Client: Which surface of the target does this nanobody cover?

Consultant: It lies along the N-terminal strand of an HPr domain-containing protein from Leptotrichiaceae, and reaches a neighbouring helical surface and a loop. Every structure and outcome here is a computed prediction rather than a measurement.

Client: The target sequence is: MVSKSLTFNGPQGMHARPAGALVKKAKEFESKIELVYNGNSFNAKAITKLLSAGIKSGAEITVTADGPDEEKALESVSEFISNIVD

The starting nanobody, our initial reference, is: EVQLLESGGGEVQPGGSLRLSCAASGFLVSKDDMSWYRQAPGKQREWVSVIKSNGGIDYAESVKGRFTISRDNAKNTLYLQMSSLRAEDTAVYYCVRMRRERSPRYKSILMYWGQGTLVTVKP

The predicted pose of the binder on its target:
């Protein structure tokens, strides 16, 4: 398992548009991918769980990846999150 | 392939001692920052201690004076000597390799986690 922490800077929080795009990106990978926020883990491949997380702009989150492509998954998903501007 | 294999966990009475070991492969423990984290039942993973590649050492306030982090570079092994153990130290302990990300766009730390070793301090 690999992980990294980063700041979510989506100005409107993790609403349906960035959450949907993140789910689509995460589904490109075989690894189990989770976002950890306020001590809770949320499946990055499940839109409903991400929306329920209440992740706000400026939140510190941890991305975890566990599986055969975990390093590529972590790198790609973390870069995607860091580039969210909507 | 990076591997981190923790050992040395077990049951111990309050006030007792344990030494945790983390055998590393696929990298040199001397070249990266190495940490111990722990996760108590129903709680978040929390940082315990770090030994930096430059030799700098730090501890969480809750374990200062009771825990000692070290490494043996010849054996490529990280250690955590735990003494004066308390019930609140009961947790799964993780060996963590920490690498600074090389991206020029943002700073972050990539963490490689072992499978963990359980430490139980009996009431």
């Amino acid at each position: 398992m690999v992980s990294k922490s980063l700041t979510f800077n989506g100005p409107q929080g993790m609403h349906a548009r960035p959450a949907g795009a993140l789910v689509k990106k995460a589904k490109e990978f075989e690894s189990k991918i989770e976002l950890v926020y306020n001590g809770n883990s949320f499946n990055a491949k499940a839109i409903t769980k991400l929306l329920s997380a209440g992740i706000k702009s400026g939140a510190e989150i941890t991305v975890t990846a566990d599986g055969p492509d975990e390093e590529k998954a972590l790198e790609s998903v973390s870069e995607f999150i860091s580039n969210i501007v909507d | 392939e990076v591997q981190l294999l923790e050992s040395g966990g077990g049951e111990v009475q309050p006030g007792g001692s344990l030494r945790l070991s983390c055998a590393a492969s696929g990298f040199l423990v001397s070249k990266d920052d190495m940490s111990w984290y722990r996760q108590a039942p129903g709680k978040q993973r929390e940082w315990v201690s770090v030994i930096k590649s430059n030799g700098g050492i730090d501890y969480a306030e809750s374990v200062k004076g009771r825990f000692t982090i070290s490494r043996d570079n010849a054996k490529n092994t990280l250690y955590l000597q735990m003494s004066s153990l308390r019930a609140e130290d009961t947790a799964v302990y993780y060996c963590v390799r920490m690498r600074r990300e090389r991206s020029p766009r943002y700073k972050s730390i990539l963490m490689y986690w072992g499978q963990g070793t359980l430490v139980t301090v009996k009431p």

Numbering runs sequentially along each chain, with no antibody scheme. What happens with two swaps together in the binder's CDR3 loop, Ile109 to Tyr and Met111 to Phe?

Consultant: That candidate comes out ahead in the prediction and becomes the reference. Phe111 keeps methionine's backbone hydrogen bond with target Ser3 and adds packing against that residue. Tyr109, like isoleucine, only grazes the target strand, while binder Tyr106 loses its contact with target Ser82. The extra packing may help, but neither swap can take the credit alone.

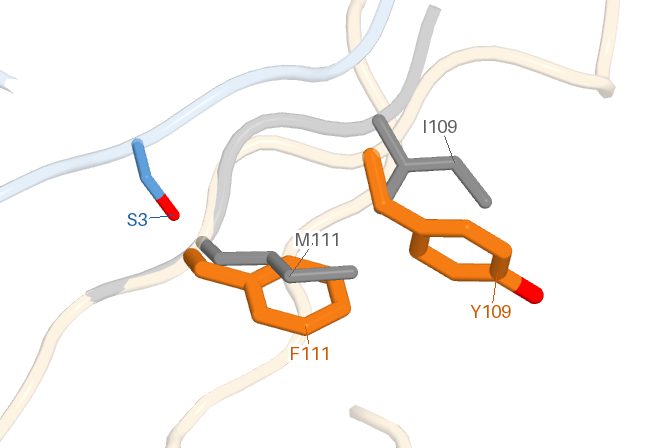
Met111 to Phe and Ile109 to Tyr with target Ser3, showing old side chains in gray, new ones in orange and the target in blue. These views use one predicted model apiece and draw its polar contacts as dashes; the text counts only contacts that most of the models share.

Client: What about Leu110 to Ser, between those two positions?

Consultant: It falls far behind. Leu110 rests against Leu74 on the target's helix, whereas the serine candidate has no reliable predicted placement. A small polar side chain probably makes a poor partner for that hydrophobic spot.

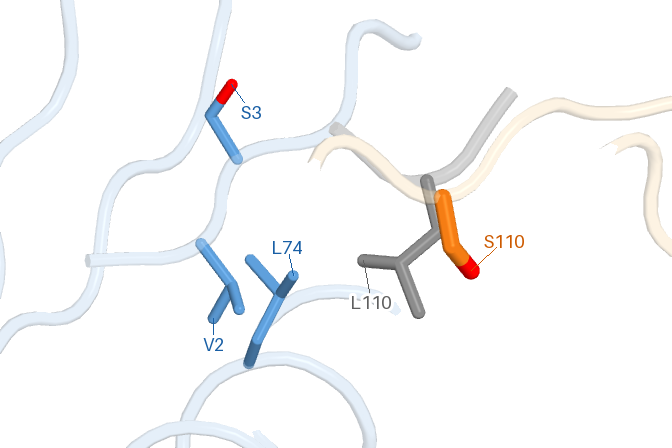
Leu110 to Ser, laid onto the reference's pose, with target Val2, Ser3 and Leu74.

Client: And the binder's Phe111 to Tyr?

Consultant: The prediction puts it about level, so Phe111 stays. Tyrosine loses the packing against target Ser3 but keeps the backbone hydrogen bond. This suggests that the packing matters little, and that the backbone pairing accommodates either ring.

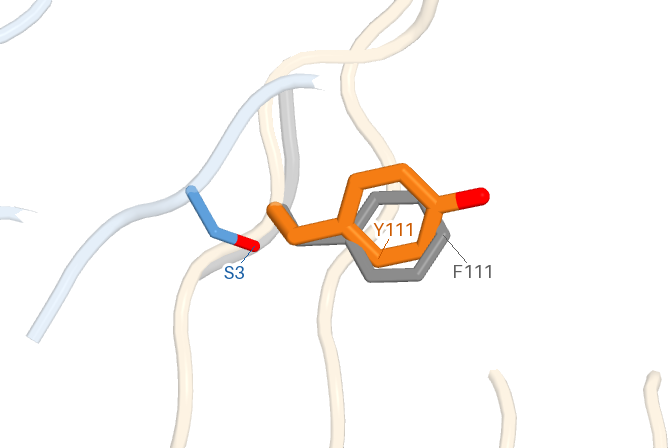
Phe111 to Tyr beside target Ser3.

Client: Next along CDR3, how does Tyr112 to Phe fare?

Consultant: It comes out roughly even, and the reference is unchanged. Tyr112 lies against target Val2 and Glu71 and forms a hydrogen bond with Glu71. Phenylalanine lacks the hydroxyl and loses that bond, but keeps both packing contacts, so the bond appears dispensable.

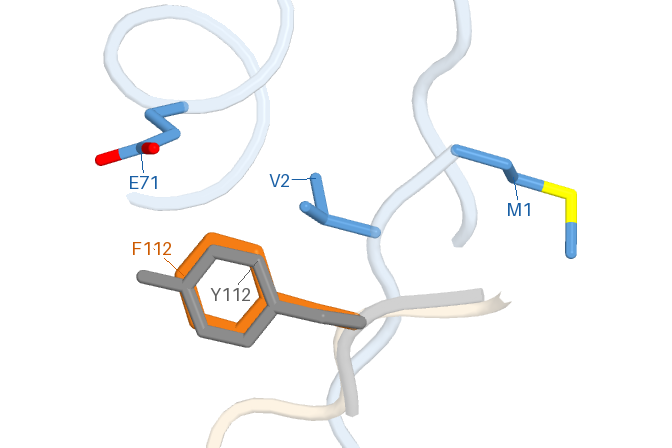
Tyr112 to Phe with target Met1, Val2 and Glu71.

Client: What if the swap is Tyr112 to Ser?

Consultant: That candidate lands far behind in the prediction. Serine offers a hydroxyl but no ring to cover target Val2 and Glu71, and the complex becomes too uncertain for its contacts to be read. Together with the phenylalanine result, this points to the ring as the useful part of tyrosine.

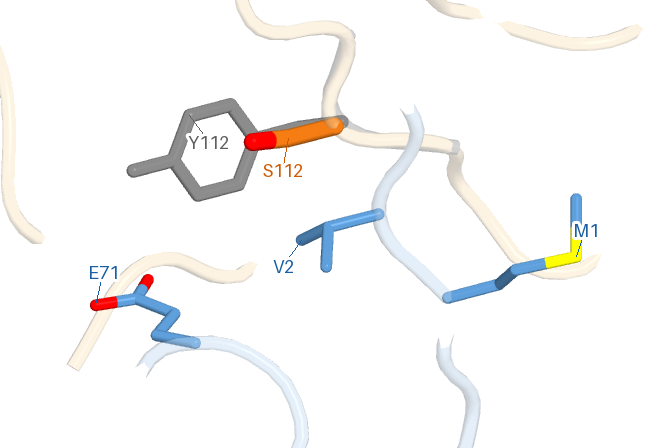
Tyr112 to Ser with target Met1, Val2 and Glu71.

Client: Earlier in CDR3, what does Glu101 to Arg do?

Consultant: It puts the candidate far behind. Glu101 forms a salt bridge with target Lys4, and with arginine no dependable binding arrangement emerges. The likely reason is that the swap removes an attraction and brings a positive charge toward the positive lysine.

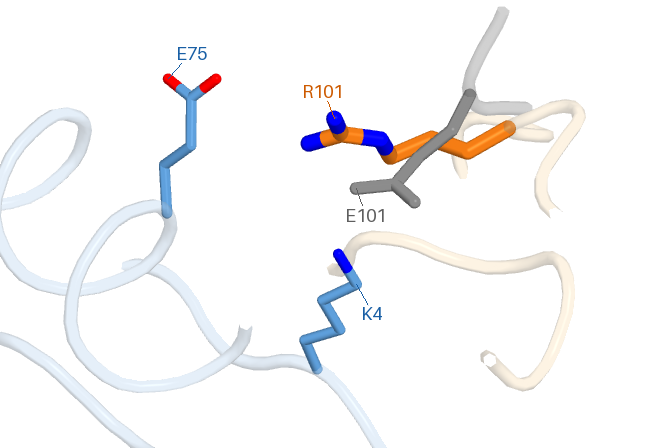
Glu101 to Arg with target Lys4 and Glu75.

Client: How about the binder's Tyr112 to Leu?

Consultant: Leucine comes out far behind. Where tyrosine sits against target Val2 and Glu71, this candidate cannot be placed with confidence. Hydrophobicity alone seems insufficient, perhaps because a branched side chain cannot reproduce the reach and flat face of a ring.

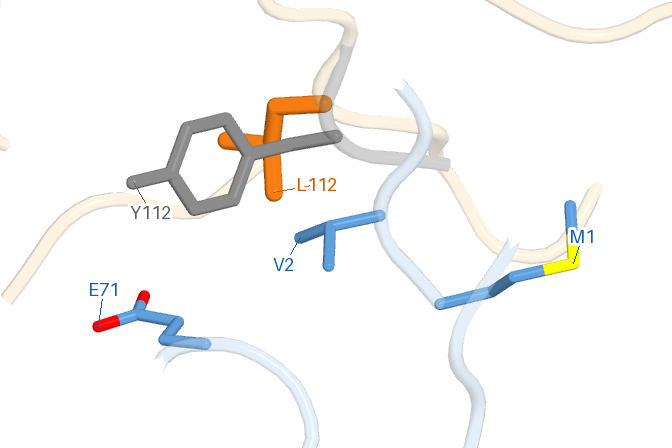
Tyr112 to Leu with target Met1, Val2 and Glu71.

Client: And Tyr106 to Thr, in the middle of CDR3?

Consultant: This one comes out ahead in the prediction, so Thr106 joins the reference. Neither the tyrosine in the previous reference nor the threonine makes a consistent contact with the target, so the contacts do not explain the gain.

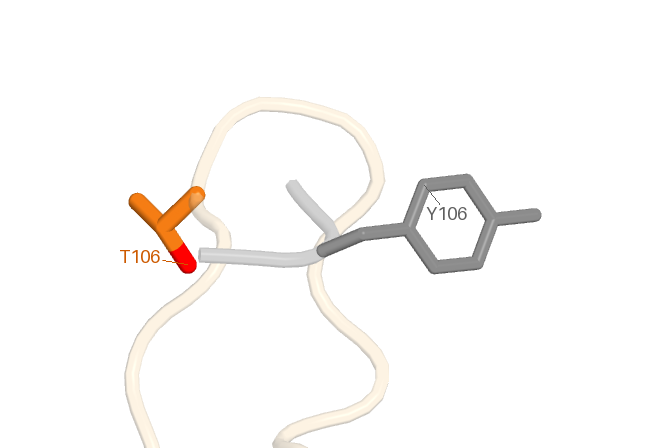
Tyr106 to Thr, with the old binder laid onto the new pose and no target residue near enough to draw.

Client: What happens with Ser108 to Gly in the same loop?

Consultant: It finishes about level, and Ser108 stays. Serine only brushes target Lys4, and glycine has no lasting contact. Elsewhere, binder Arg105 gains packing against target Glu79 and binder Thr106 gains a hydrogen bond to Lys4, while binder Glu101 comes near the like charge of target Glu75. These shifts may offset one another.

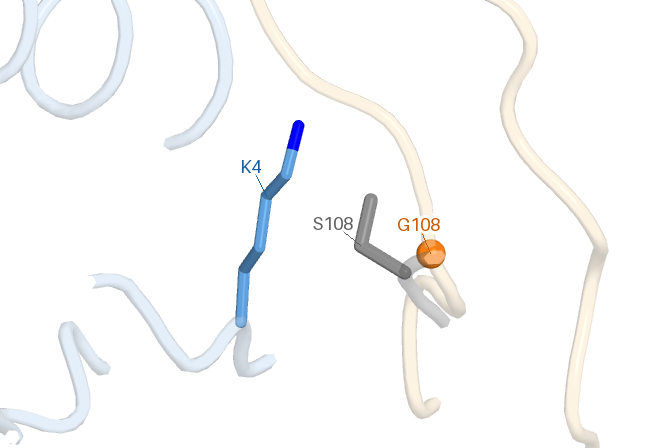
Ser108 to Gly beside target Lys4.

Client: And next door, Tyr109 to Thr?

Consultant: The candidate comes out behind. Both side chains make only glancing contact with target Ser3 and Lys4, and binder Ser108 even gains packing against Lys4. Tyrosine is preferred and stays, though the contacts do not show why.

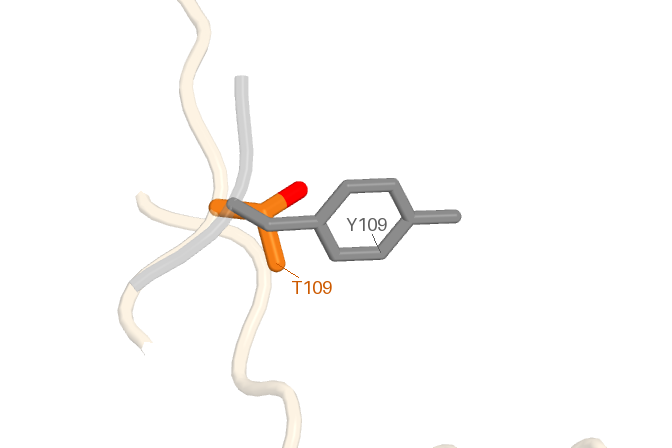
Tyr109 to Thr, with no target residue close enough to draw.

Client: How does the binder's Ser108 to Trp compare?

Consultant: It ends up far behind in the prediction. Serine's light touch on target Lys4 gives way to a complex with no trustworthy arrangement. Since glycine is tolerated here, a reasonable inference is that tryptophan is too bulky for the space beside the target strand.

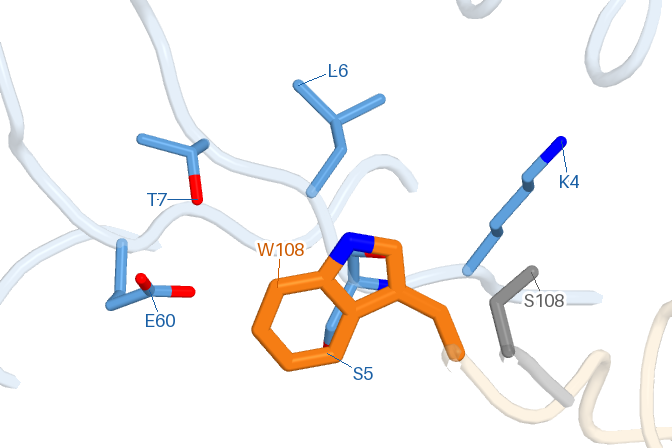
Ser108 to Trp with target Lys4, Ser5, Leu6, Thr7 and Glu60.

Client: What about the binder's Leu110 to Ile?

Consultant: Isoleucine comes out ahead and is carried into the reference. In the design it replaces, Leu110 only skims target Ser3 and Leu74, whereas Ile110 settles against Leu74. Binder Arg105 also gains a salt bridge with target Glu79. Branching closer to the backbone may fit this hydrophobic spot better and shift the loop favorably.

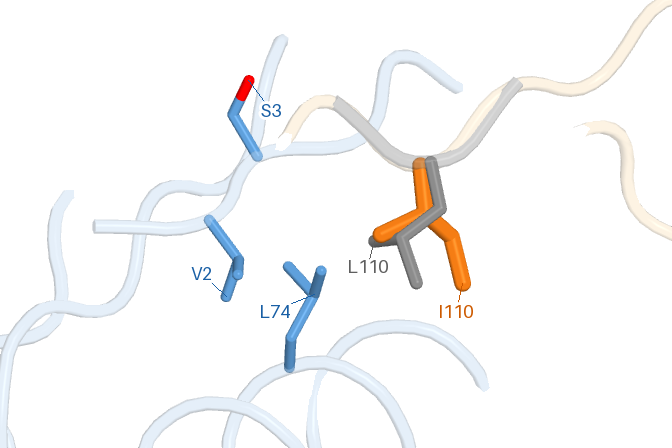
Leu110 to Ile with target Val2, Ser3 and Leu74.

Client: Over in CDR2, what does Asn54 to Ser do?

Consultant: The prediction is essentially unchanged, so Asn54 remains. Neither residue has a steady contact with the target, which fits an exchange of small polar side chains outside the interface.

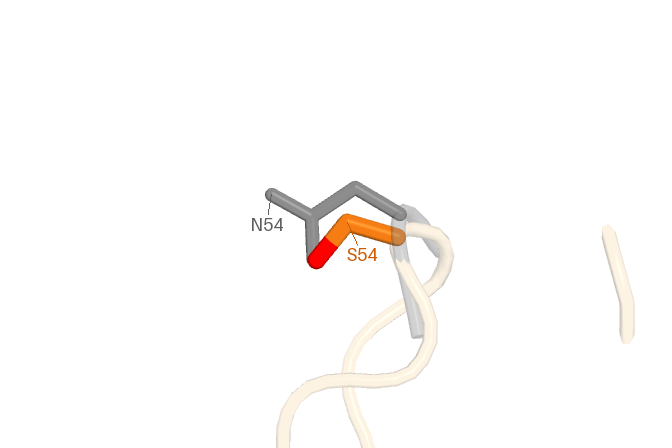
Asn54 to Ser, with no target residue near enough to show.

Client: Back in CDR3, how does Glu101 to Tyr fare?

Consultant: It comes out behind the reference. Glu101 both lies against target Lys4 and forms a salt bridge with it, and tyrosine preserves only the packing. Charge therefore seems to matter: a neutral replacement costs something, and the positive arginine cost much more against its own reference.

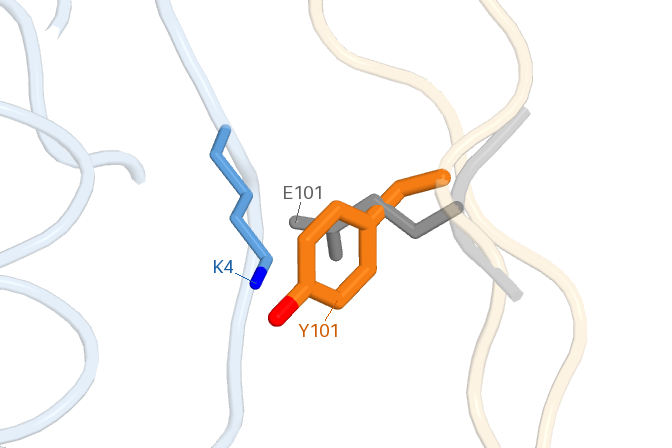
Glu101 to Tyr beside target Lys4.

Client: And the binder's Tyr112 to Val?

Consultant: That candidate falls behind in the prediction. Valine still touches target Val2 but loses both the packing and the hydrogen bond with target Glu71, which gains a salt bridge with binder Arg99. The result again suggests a preference for a ring. The new bridge may soften the loss, but serine and leucine were compared with an earlier reference, so their larger setbacks are not directly comparable.

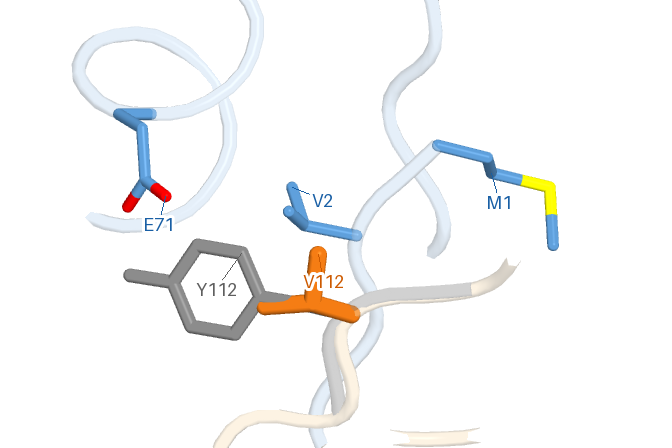
Tyr112 to Val with target Met1, Val2 and Glu71.

Client: What follows from Ile110 to Asp in the binder?

Consultant: It drops far behind. Ile110 sits against target Leu74, while the aspartate candidate has no convincing placement. Putting a carboxylate against leucine would probably strip water from the charge without offering it a partner.

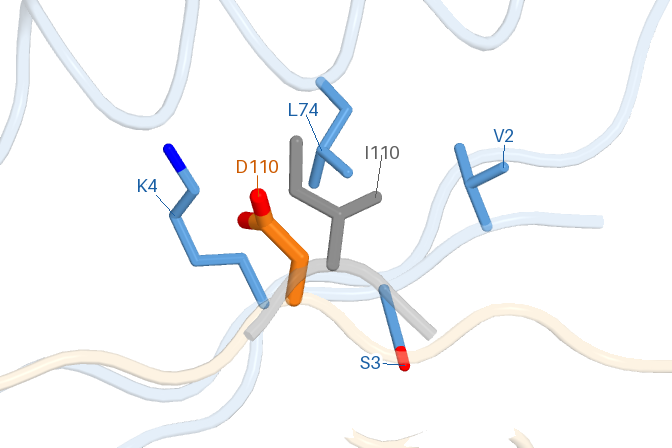
Ile110 to Asp with target Val2, Ser3, Lys4 and Leu74.

Client: And Ile110 to Asn?

Consultant: Asparagine also comes out far behind in the prediction. It removes the hydrophobic partner of target Leu74 and leaves the binder's position uncertain. Because asparagine is neutral and close to isoleucine in size, polarity looks like the problem it shares with serine and aspartate.

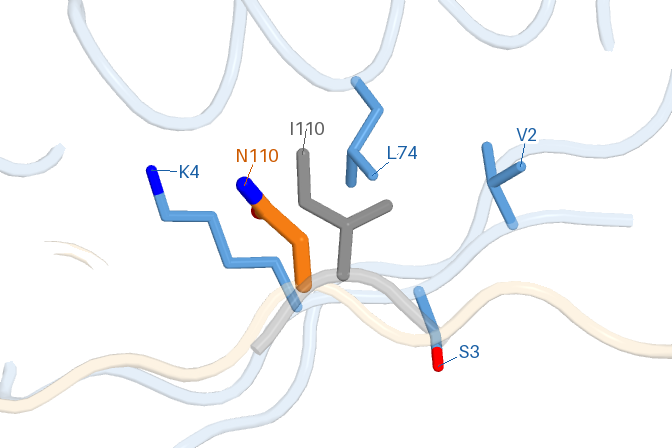
Ile110 to Asn with target Val2, Ser3, Lys4 and Leu74.

Client: Which candidate ranks highest overall?

Consultant: The one carrying Tyr106 to Thr, Ile109 to Tyr, Leu110 to Ile and Met111 to Phe. It comes out far ahead of the start in the prediction, with moderate confidence in its modelled interface. Its sequence is: EVQLLESGGGEVQPGGSLRLSCAASGFLVSKDDMSWYRQAPGKQREWVSVIKSNGGIDYAESVKGRFTISRDNAKNTLYLQMSSLRAEDTAVYYCVRMRRERSPRTKSYIFYWGQGTLVTVKP

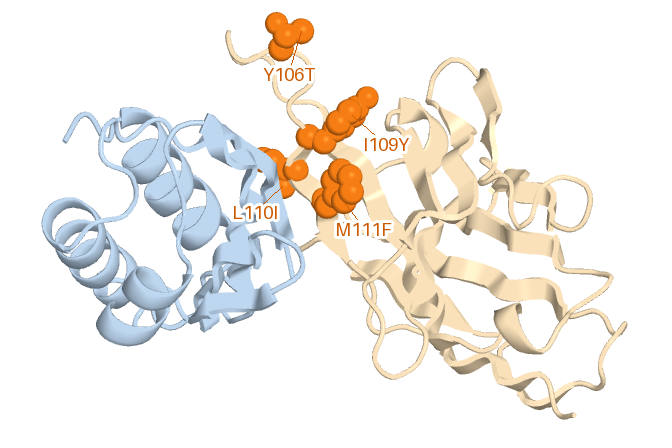
The whole final complex, with the target in pale blue, the binder in pale orange and the side chains that differ from the start as orange spheres.

Client: So what does this target want from a binder?

Consultant: The predictions favor a binder that pairs its backbone with the target's N-terminal stretch, through Phe111 to target Ser3 and framework Trp113 to target Met1. Trp113 also forms a hydrogen bond with Ser3, framework Gln44 rests against target Gly39, and binder Arg105 pairs with target Glu79, although no swap tests those three binder positions.

The clearest side-chain preferences are in CDR3. Position 110 favors a hydrophobic residue against target Leu74, with isoleucine ahead of leucine. Position 112 favors an aromatic ring over target Val2 and Glu71, with the hydroxyl optional. Position 101 favors negatively charged glutamate opposite target Lys4. Either phenylalanine or tyrosine suits 111, while threonine ranks above tyrosine at 106 and below it at 109, for reasons the contacts leave open.

The predictions argue against polar or charged residues at 110, losing the ring at 112, removing or reversing the charge at 101, and a bulky side chain such as tryptophan at 108.